# Designing a nanobody against the bacterial toxin HicA

Target, HicA: MNGLLERARNNPQSFTFRELQQLAEKAGFRLRRIRGSHHVYSRKGVVEIINLQPKGRMAKPYQVRQVVGLIDKYGLLKEK

Starting nanobody, numbered sequentially along its chain: QVQLVESGGGSVQAGGSLRLSCVASGDTSSIKSYGWFRQAPGKEREGVAALNTRSGYTYYADSVKGRFTVSLDNAKNTVYLQMNSLKPEDTALYYCAARTRMGYLSLRAERYDYWGQGTQVTVSA

The two are predicted to dock like this:
Amino acid sequence: MNGLLERARNNPQSFTFRELQQLAEKAGFRLRRIRGSHHVYSRKGVVEIINLQPKGRMAKPYQVRQVVGLIDKYGLLKEK
Amino acid sequence: QVQLVESGGGSVQAGGSLRLSCVASGDTSSIKSYGWFRQAPGKEREGVAALNTRSGYTYYADSVKGRFTVSLDNAKNTVYLQMNSLKPEDTALYYCAARTRMGYLSLRAERYDYWGQGTQVTVSA
């Protein structure tokens, strides 16, 4: 998982939508609803709501950066 | 620049409790997380607990989980380590550390930018 986060930081354009969903879910975000193509996620203890929308099979790079930003802001992934 | 000063160390018998304090001064608004570390004689320094200043999220080494609690009083720029059910193997020099970059909630010492001088904890059988 730490490798996936590092790739998200360094190369957000490389992410598929599924990979972005996996990263969000590993960080504790849960899918709450789908509205059209919008997949809405939230997590207890995080004020922000994440709205993810695919571009074909790919994630949108700015959404990858948004998820990474929340992970780092709140320390949502742990490192032994 | 950030300065960290630990206090509250001492000697207790096994099963006892101690509360360590770490007062931060200087550019404290830059601190993104705090960590507590310890080093026993003949052992490598190890991460004990970490706390993210924005979320309040905590992370503990397996050896102290359920016994130790890290907390933060932002108004006083003071981070605490409440140590309960102490064991002789908890004997060590305890350090407070501060990280000024966002990222993982980490028990790795190399992630931390500023360090205190340490406070000794001794637990007798």

All structures and binding outcomes here are computed predictions, not measurements.

## Trial 1

What does p.Gly103Tyr do in the nanobody's CDR3 loop?

Result: Predicted binding is much weaker. Glycine sits just within reach of HicA's Arg9, Ile71, Asp72 and Gly75, and with tyrosine no reliable binding arrangement emerges. There is probably no room for a ring. The starting design remains the current lead.

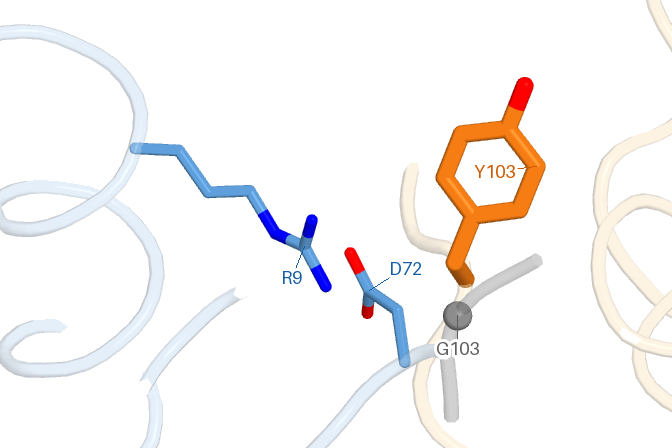
The p.Gly103Tyr swap, with the old residue in gray, the new side chain in orange and HicA's Arg9 and Asp72 in blue. In every panel, a dashed line is a polar contact in that particular model; a bond that most other predictions lack is treated as absent in the text.

## Trial 2

How does the complex respond to p.Arg108Ile, also in CDR3?

Result: The calculation strongly disfavors it. Arginine lies against target Glu79 and Lys80, forming a salt bridge with the first and a hydrogen bond to the backbone of the second. Isoleucine can form neither bond, which may explain why the variant cannot be placed with confidence.

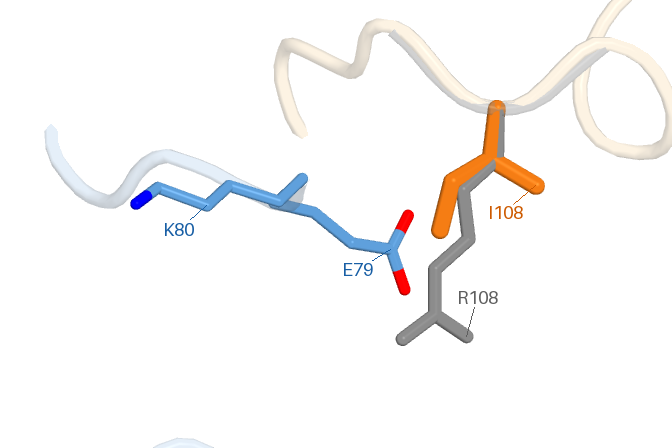
The p.Arg108Ile variant laid onto the earlier pose, with target Glu79 and Lys80.

## Trial 3

What follows when p.Ser106Asn trades a CDR3 hydroxyl for an amide?

Result: The swap is predicted to destabilize the complex greatly. Serine nestles against target Glu79 and hydrogen-bonds to it, whereas the asparagine variant has no dependable pose. Polarity alone seems insufficient here.

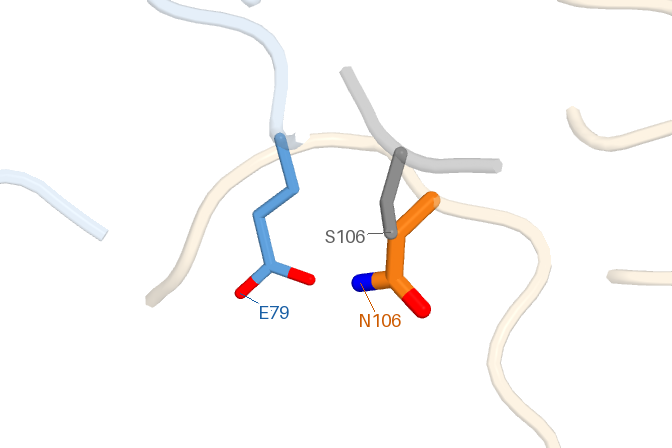
The p.Ser106Asn swap beside target Glu79.

## Trial 4

What is the effect of p.Arg54Ile in CDR2?

Result: Predicted binding is much stronger, and this variant becomes the current lead. Arginine rests on target Lys73 and Tyr74, bringing its positive charge close to the lysine's. Isoleucine keeps both contacts without the charge, so the gain probably comes from relieving repulsion.

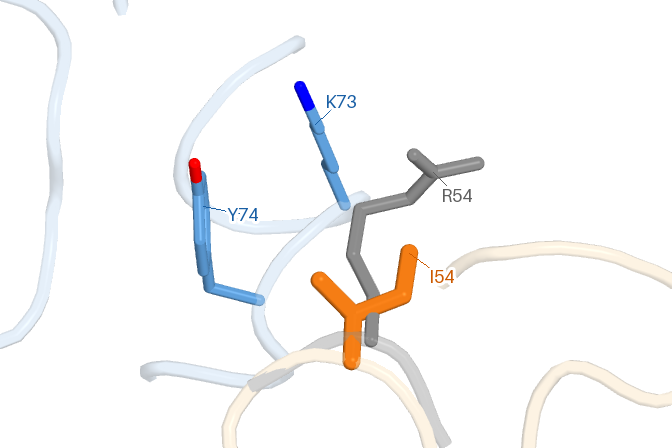
The p.Arg54Ile swap with target Lys73 and Tyr74.

## Trial 5

How does the CDR3 pair p.Met102Tyr/p.Ala109Pro fare?

Result: The calculation favors it, and both swaps join the current lead. Tyrosine lies against target Asp72 and Lys73, as methionine does, while neither residue at binder position 109 makes lasting contact with HicA. The ring may offer a broader surface, or proline may stiffen the loop, but their contributions cannot be separated.

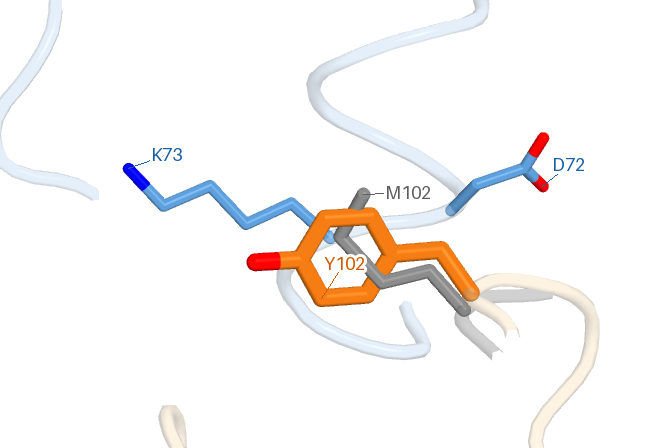
The p.Met102Tyr swap with target Asp72 and Lys73.

## Trial 6

What happens when p.Ile54Tyr adds a ring to CDR2?

Result: Predicted binding is weaker, so isoleucine stays. Tyrosine still meets target Lys73 and Tyr74, but binder Tyr57 stops packing against target Arg43, and binder Gly103 loses a backbone hydrogen bond with target Asp72. The extra bulk may nudge both loops out of place.

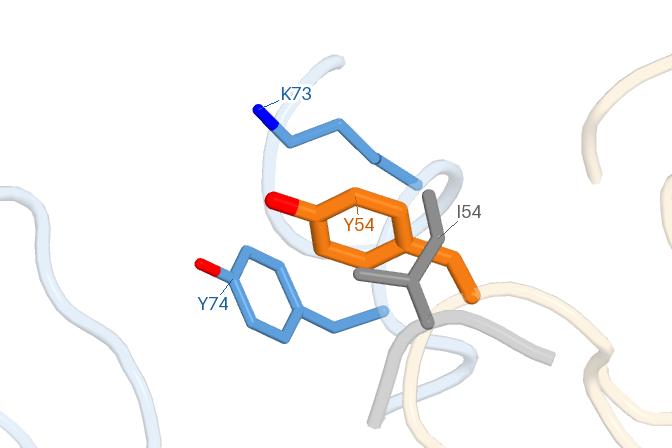
The p.Ile54Tyr swap with target Lys73 and Tyr74.

## Trial 7

What comes of p.Tyr59Leu, further along CDR2?

Result: It is heavily disfavored by the calculation. Tyrosine lies along target Lys78 and Glu79, while leucine holds no lasting contact, perhaps for lack of reach. Binder Tyr104 also loses packing against target Asn2 and Glu6, and binder Arg108 loses its hydrogen bond to the backbone of target Lys80.

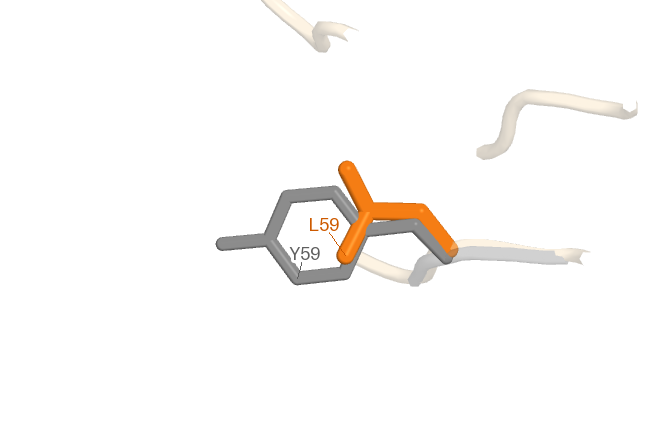
The p.Tyr59Leu swap, with the old binder laid onto the new pose.

## Trial 8

How do the adjacent CDR2 swaps p.Thr58Ile/p.Tyr59Lys affect the complex?

Result: They are predicted to destabilize it severely. Threonine's light touch on target Lys78 disappears, as does tyrosine's packing against Lys78 and Glu79. The nanobody shifts, with its Asn52 leaving target Lys73 and Tyr74, and its Ile54 trading target Lys73 for Gly45. Losing the ring is a plausible cause given trial 7, although either swap could contribute.

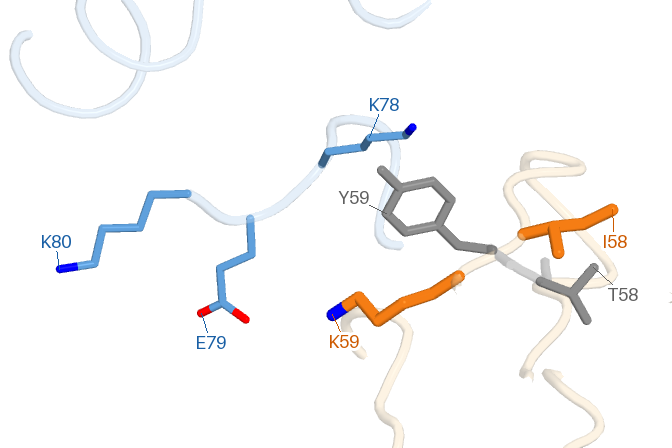
The p.Thr58Ile/p.Tyr59Lys pair with target Lys78, Glu79 and Lys80.

## Trial 9

What does p.Tyr57Ile do in CDR2?

Result: The swap is predicted to stabilize the complex and enters the current lead. Tyrosine rests on target Arg43 and Leu76 and hydrogen-bonds to Arg43 and the Lys44 backbone. Isoleucine only brushes target Arg43, Tyr74, Gly75, Leu76 and Lys78, but the backbone of binder Thr58 gains a hydrogen bond to Lys78. A smaller side chain may let the neighboring backbone settle more comfortably.

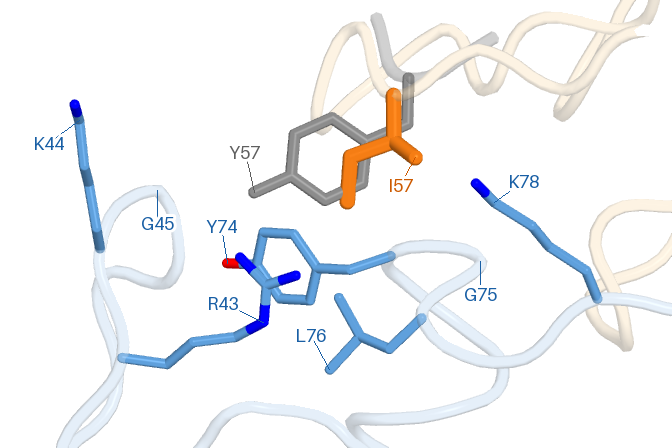
The p.Tyr57Ile swap among target residues including Arg43, Lys44, Leu76 and Lys78.

## Trial 10

What happens when p.Ser106Arg adds a positive charge to CDR3?

Result: Predicted binding is far weaker. Arginine replaces serine's hydrogen bond and packing at target Glu79 with a salt bridge. However, binder Leu105 loses its packing against target Gly75, and binder Arg108 its packing against Glu79. The long side chain probably crowds its neighbors.

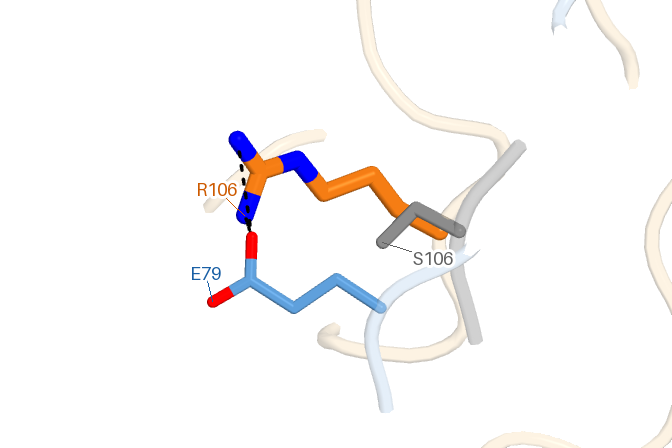
The p.Ser106Arg swap beside target Glu79.

## Trial 11

How does p.Ile57Thr, exchanging one branched CDR2 residue for another, turn out?

Result: The calculation strongly disfavors it. Threonine still grazes target Tyr74, Gly75 and Lys78, but no longer Arg43 or Leu76. Nonpolar bulk near that leucine may matter, though such faint contacts do not explain so large a drop.

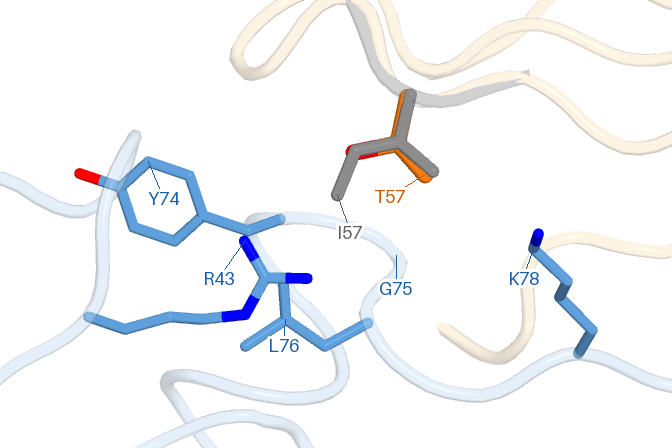
The p.Ile57Thr swap with target Arg43, Tyr74, Gly75, Leu76 and Lys78.

## Trial 12

What is the effect of p.Gly56Arg in CDR2?

Result: Predicted binding is essentially unchanged, and the swap is not kept. Neither residue steadily engages HicA, so arginine presumably faces solvent. Binder Tyr104 loses its hydrogen bond to the backbone of target Asn2 at little apparent cost.

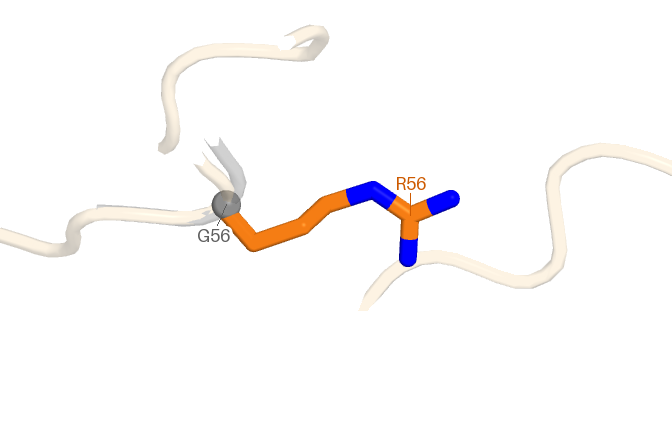
A close-up of the p.Gly56Arg swap.

## Trial 13

What follows from p.Ser55Asn in the same loop?

Result: The swap is predicted to destabilize the complex sharply. Both residues lean on target Tyr74, but serine hydrogen-bonds to its backbone, whereas asparagine bonds to that of target Gly45. Binder Thr58 also loses its bond to target Lys78, suggesting that the new partner draws CDR2 out of position.

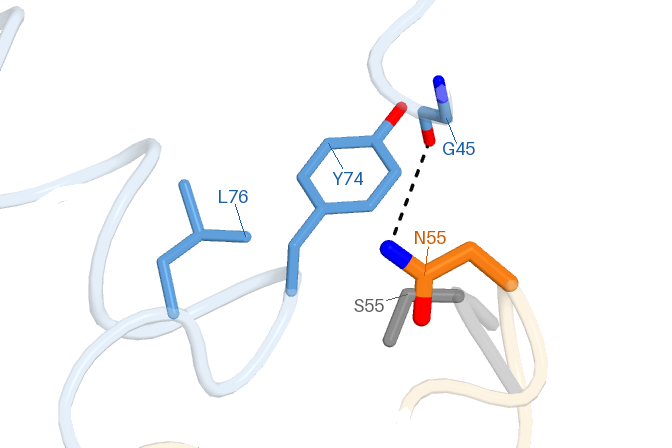
The p.Ser55Asn swap with target Gly45, Tyr74 and Leu76.

## Trial 14

How does p.Thr53Val, which replaces a CDR2 hydroxyl with a methyl, fare?

Result: The calculation shows no clear preference, so the current lead stands. The two side chains are similar in shape and neither stays in contact with HicA, which probably explains the tolerance.

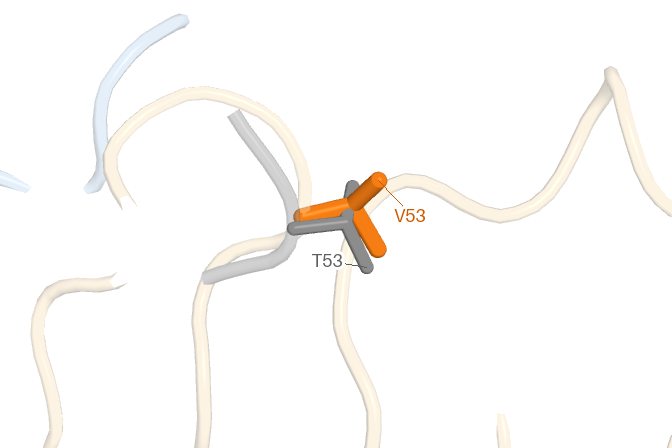
A close-up of the p.Thr53Val swap.

## Trial 15

What do two added rings, p.Ile54Tyr/p.Ser106Tyr, do in CDR2 and CDR3?

Result: Predicted binding is much weaker. In the current lead, isoleucine rests on target Lys73 and Tyr74 and serine bonds to target Glu79, but the variant yields no trustworthy pose. Since p.Ile54Tyr alone costs less in trial 6, bulk at binder position 106 probably adds to the damage.

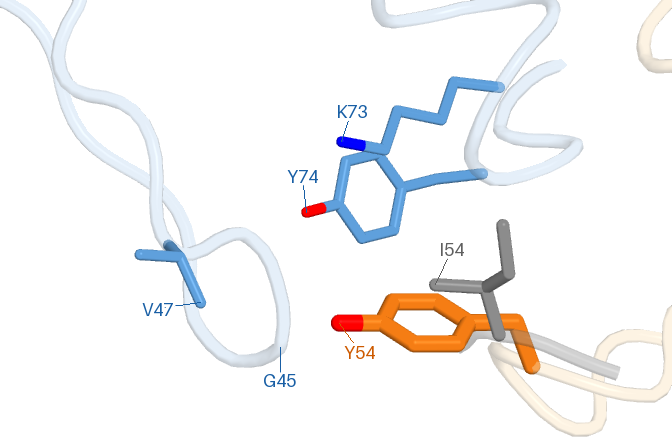
The p.Ile54Tyr swap with target Gly45, Val47, Lys73 and Tyr74.

## Trial 16

How does the complex respond to p.Leu105Phe/p.Arg111Gln in CDR3?

Result: The pair is strongly disfavored by the calculation. Phenylalanine keeps leucine's packing against target Gly75 and Lys78 and its backbone bond with Glu79, but loses the one with Leu77. Glutamine gives up arginine's salt bridge to target Glu79. Either loss, or both, could be responsible.

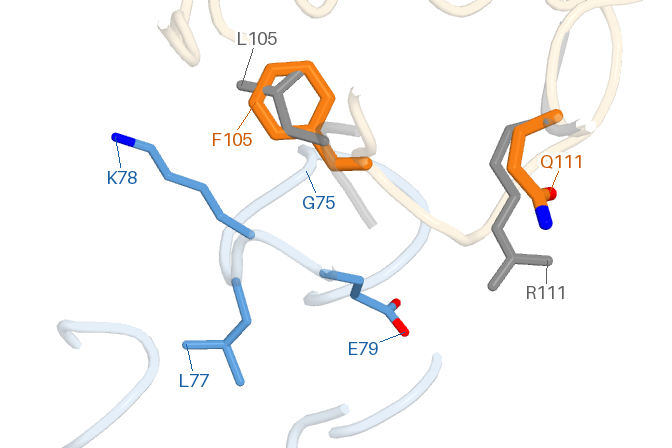
The p.Leu105Phe/p.Arg111Gln pair with target Gly75, Leu77, Lys78 and Glu79.

## Trial 17

What comes of p.Arg108Tyr in CDR3?

Result: It is predicted to destabilize the complex. Tyrosine preserves the packing against target Glu79 and Lys80 and the hydrogen bond to the latter's backbone. The salt bridge to Glu79 is lost, however, along with one between binder Asp62 and target Lys80. Together with trial 2, this suggests that both charge and reach matter here.

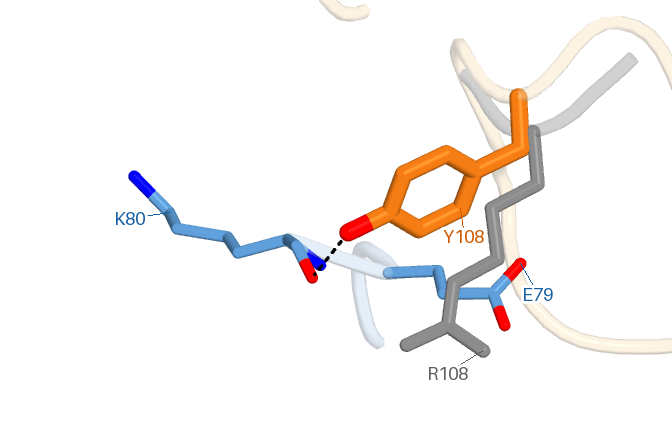
The p.Arg108Tyr swap with target Glu79 and Lys80.

## Trial 18

What does the CDR3 pair p.Tyr104Leu/p.Ser106Thr do?

Result: Predicted binding stays about level, and neither swap is adopted. Leucine loses tyrosine's hydrogen bonds to target Asn2 and Glu6, but keeps contact with Leu5, Leu77 and Glu79 and adds Lys78. Threonine preserves serine's hydrogen bond to target Glu79. Both appear tolerated, though opposing effects could be cancelling.

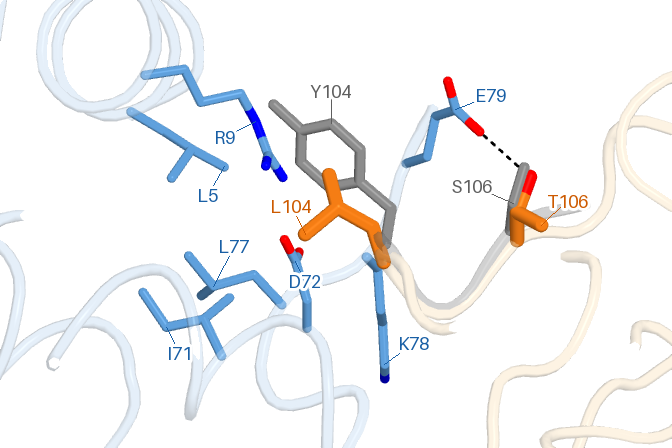
The p.Tyr104Leu/p.Ser106Thr pair among target residues including Leu5, Leu77, Lys78 and Glu79.

## Trial 19

What happens when p.Asn52Gly removes a CDR2 side chain?

Result: The calculation disfavors it by a wide margin. Asparagine hydrogen-bonds to the backbones of target Lys73 and Tyr74 and rests against the latter, while glycine makes no persistent contact. Binder Ile54 and Ser55 lose packing there too, so despite new contacts elsewhere, the loop seems to have lost an anchor.

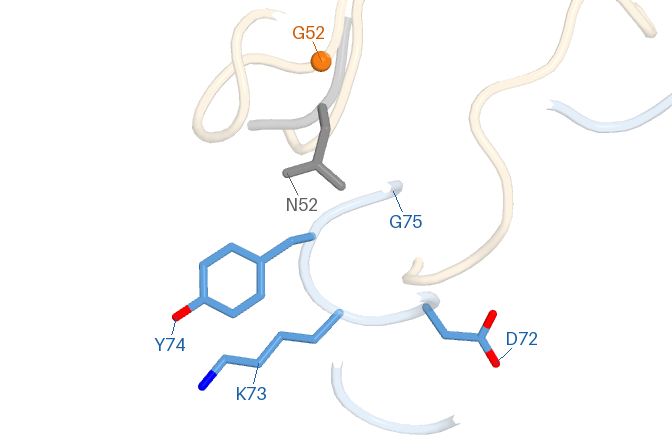
The p.Asn52Gly swap with target Asp72, Lys73, Tyr74 and Gly75.

## What HicA wants from a binder

The best design carries p.Arg54Ile/p.Tyr57Ile/p.Met102Tyr/p.Ala109Pro, and its predicted binding is much stronger than that of the starting nanobody.

Final sequence: QVQLVESGGGSVQAGGSLRLSCVASGDTSSIKSYGWFRQAPGKEREGVAALNTISGITYYADSVKGRFTVSLDNAKNTVYLQMNSLKPEDTALYYCAARTRYGYLSLRPERYDYWGQGTQVTVSA

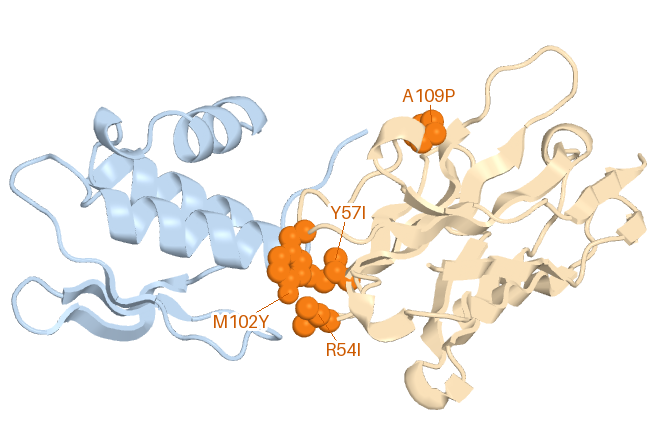
The whole final complex, with HicA in pale blue, the nanobody in pale orange and the side chains that differ from the start as orange spheres.

The predictions favor a binder that holds HicA's C-terminal stretch with two loops. Around target Lys73 and Tyr74, they favor Asn52 and Ser55 of CDR2 for hydrogen bonds to the target backbone, and a compact nonpolar residue at 54 over a positive charge or a ring. Binder position 57 does best with isoleucine among the residues tried, and 59 with a tyrosine lying along target Lys78 and Glu79.

In CDR3, the modelled backbones of Leu105 and Leu107 pair with the target's tail, while Tyr102 and Tyr104 cover nearby helical surfaces. Target Glu79 is the hub, and the favored binder residues around it are a small hydroxyl-bearing one at 106 and arginines at 108 and, less certainly, 111.

The calculations argue against adding bulk at binder positions 103 or 106, lengthening Ser55, or giving up Asn52, Tyr59 or Arg108. They also suggest that a new salt bridge or hydrogen bond is a poor trade when it displaces the contacts around it.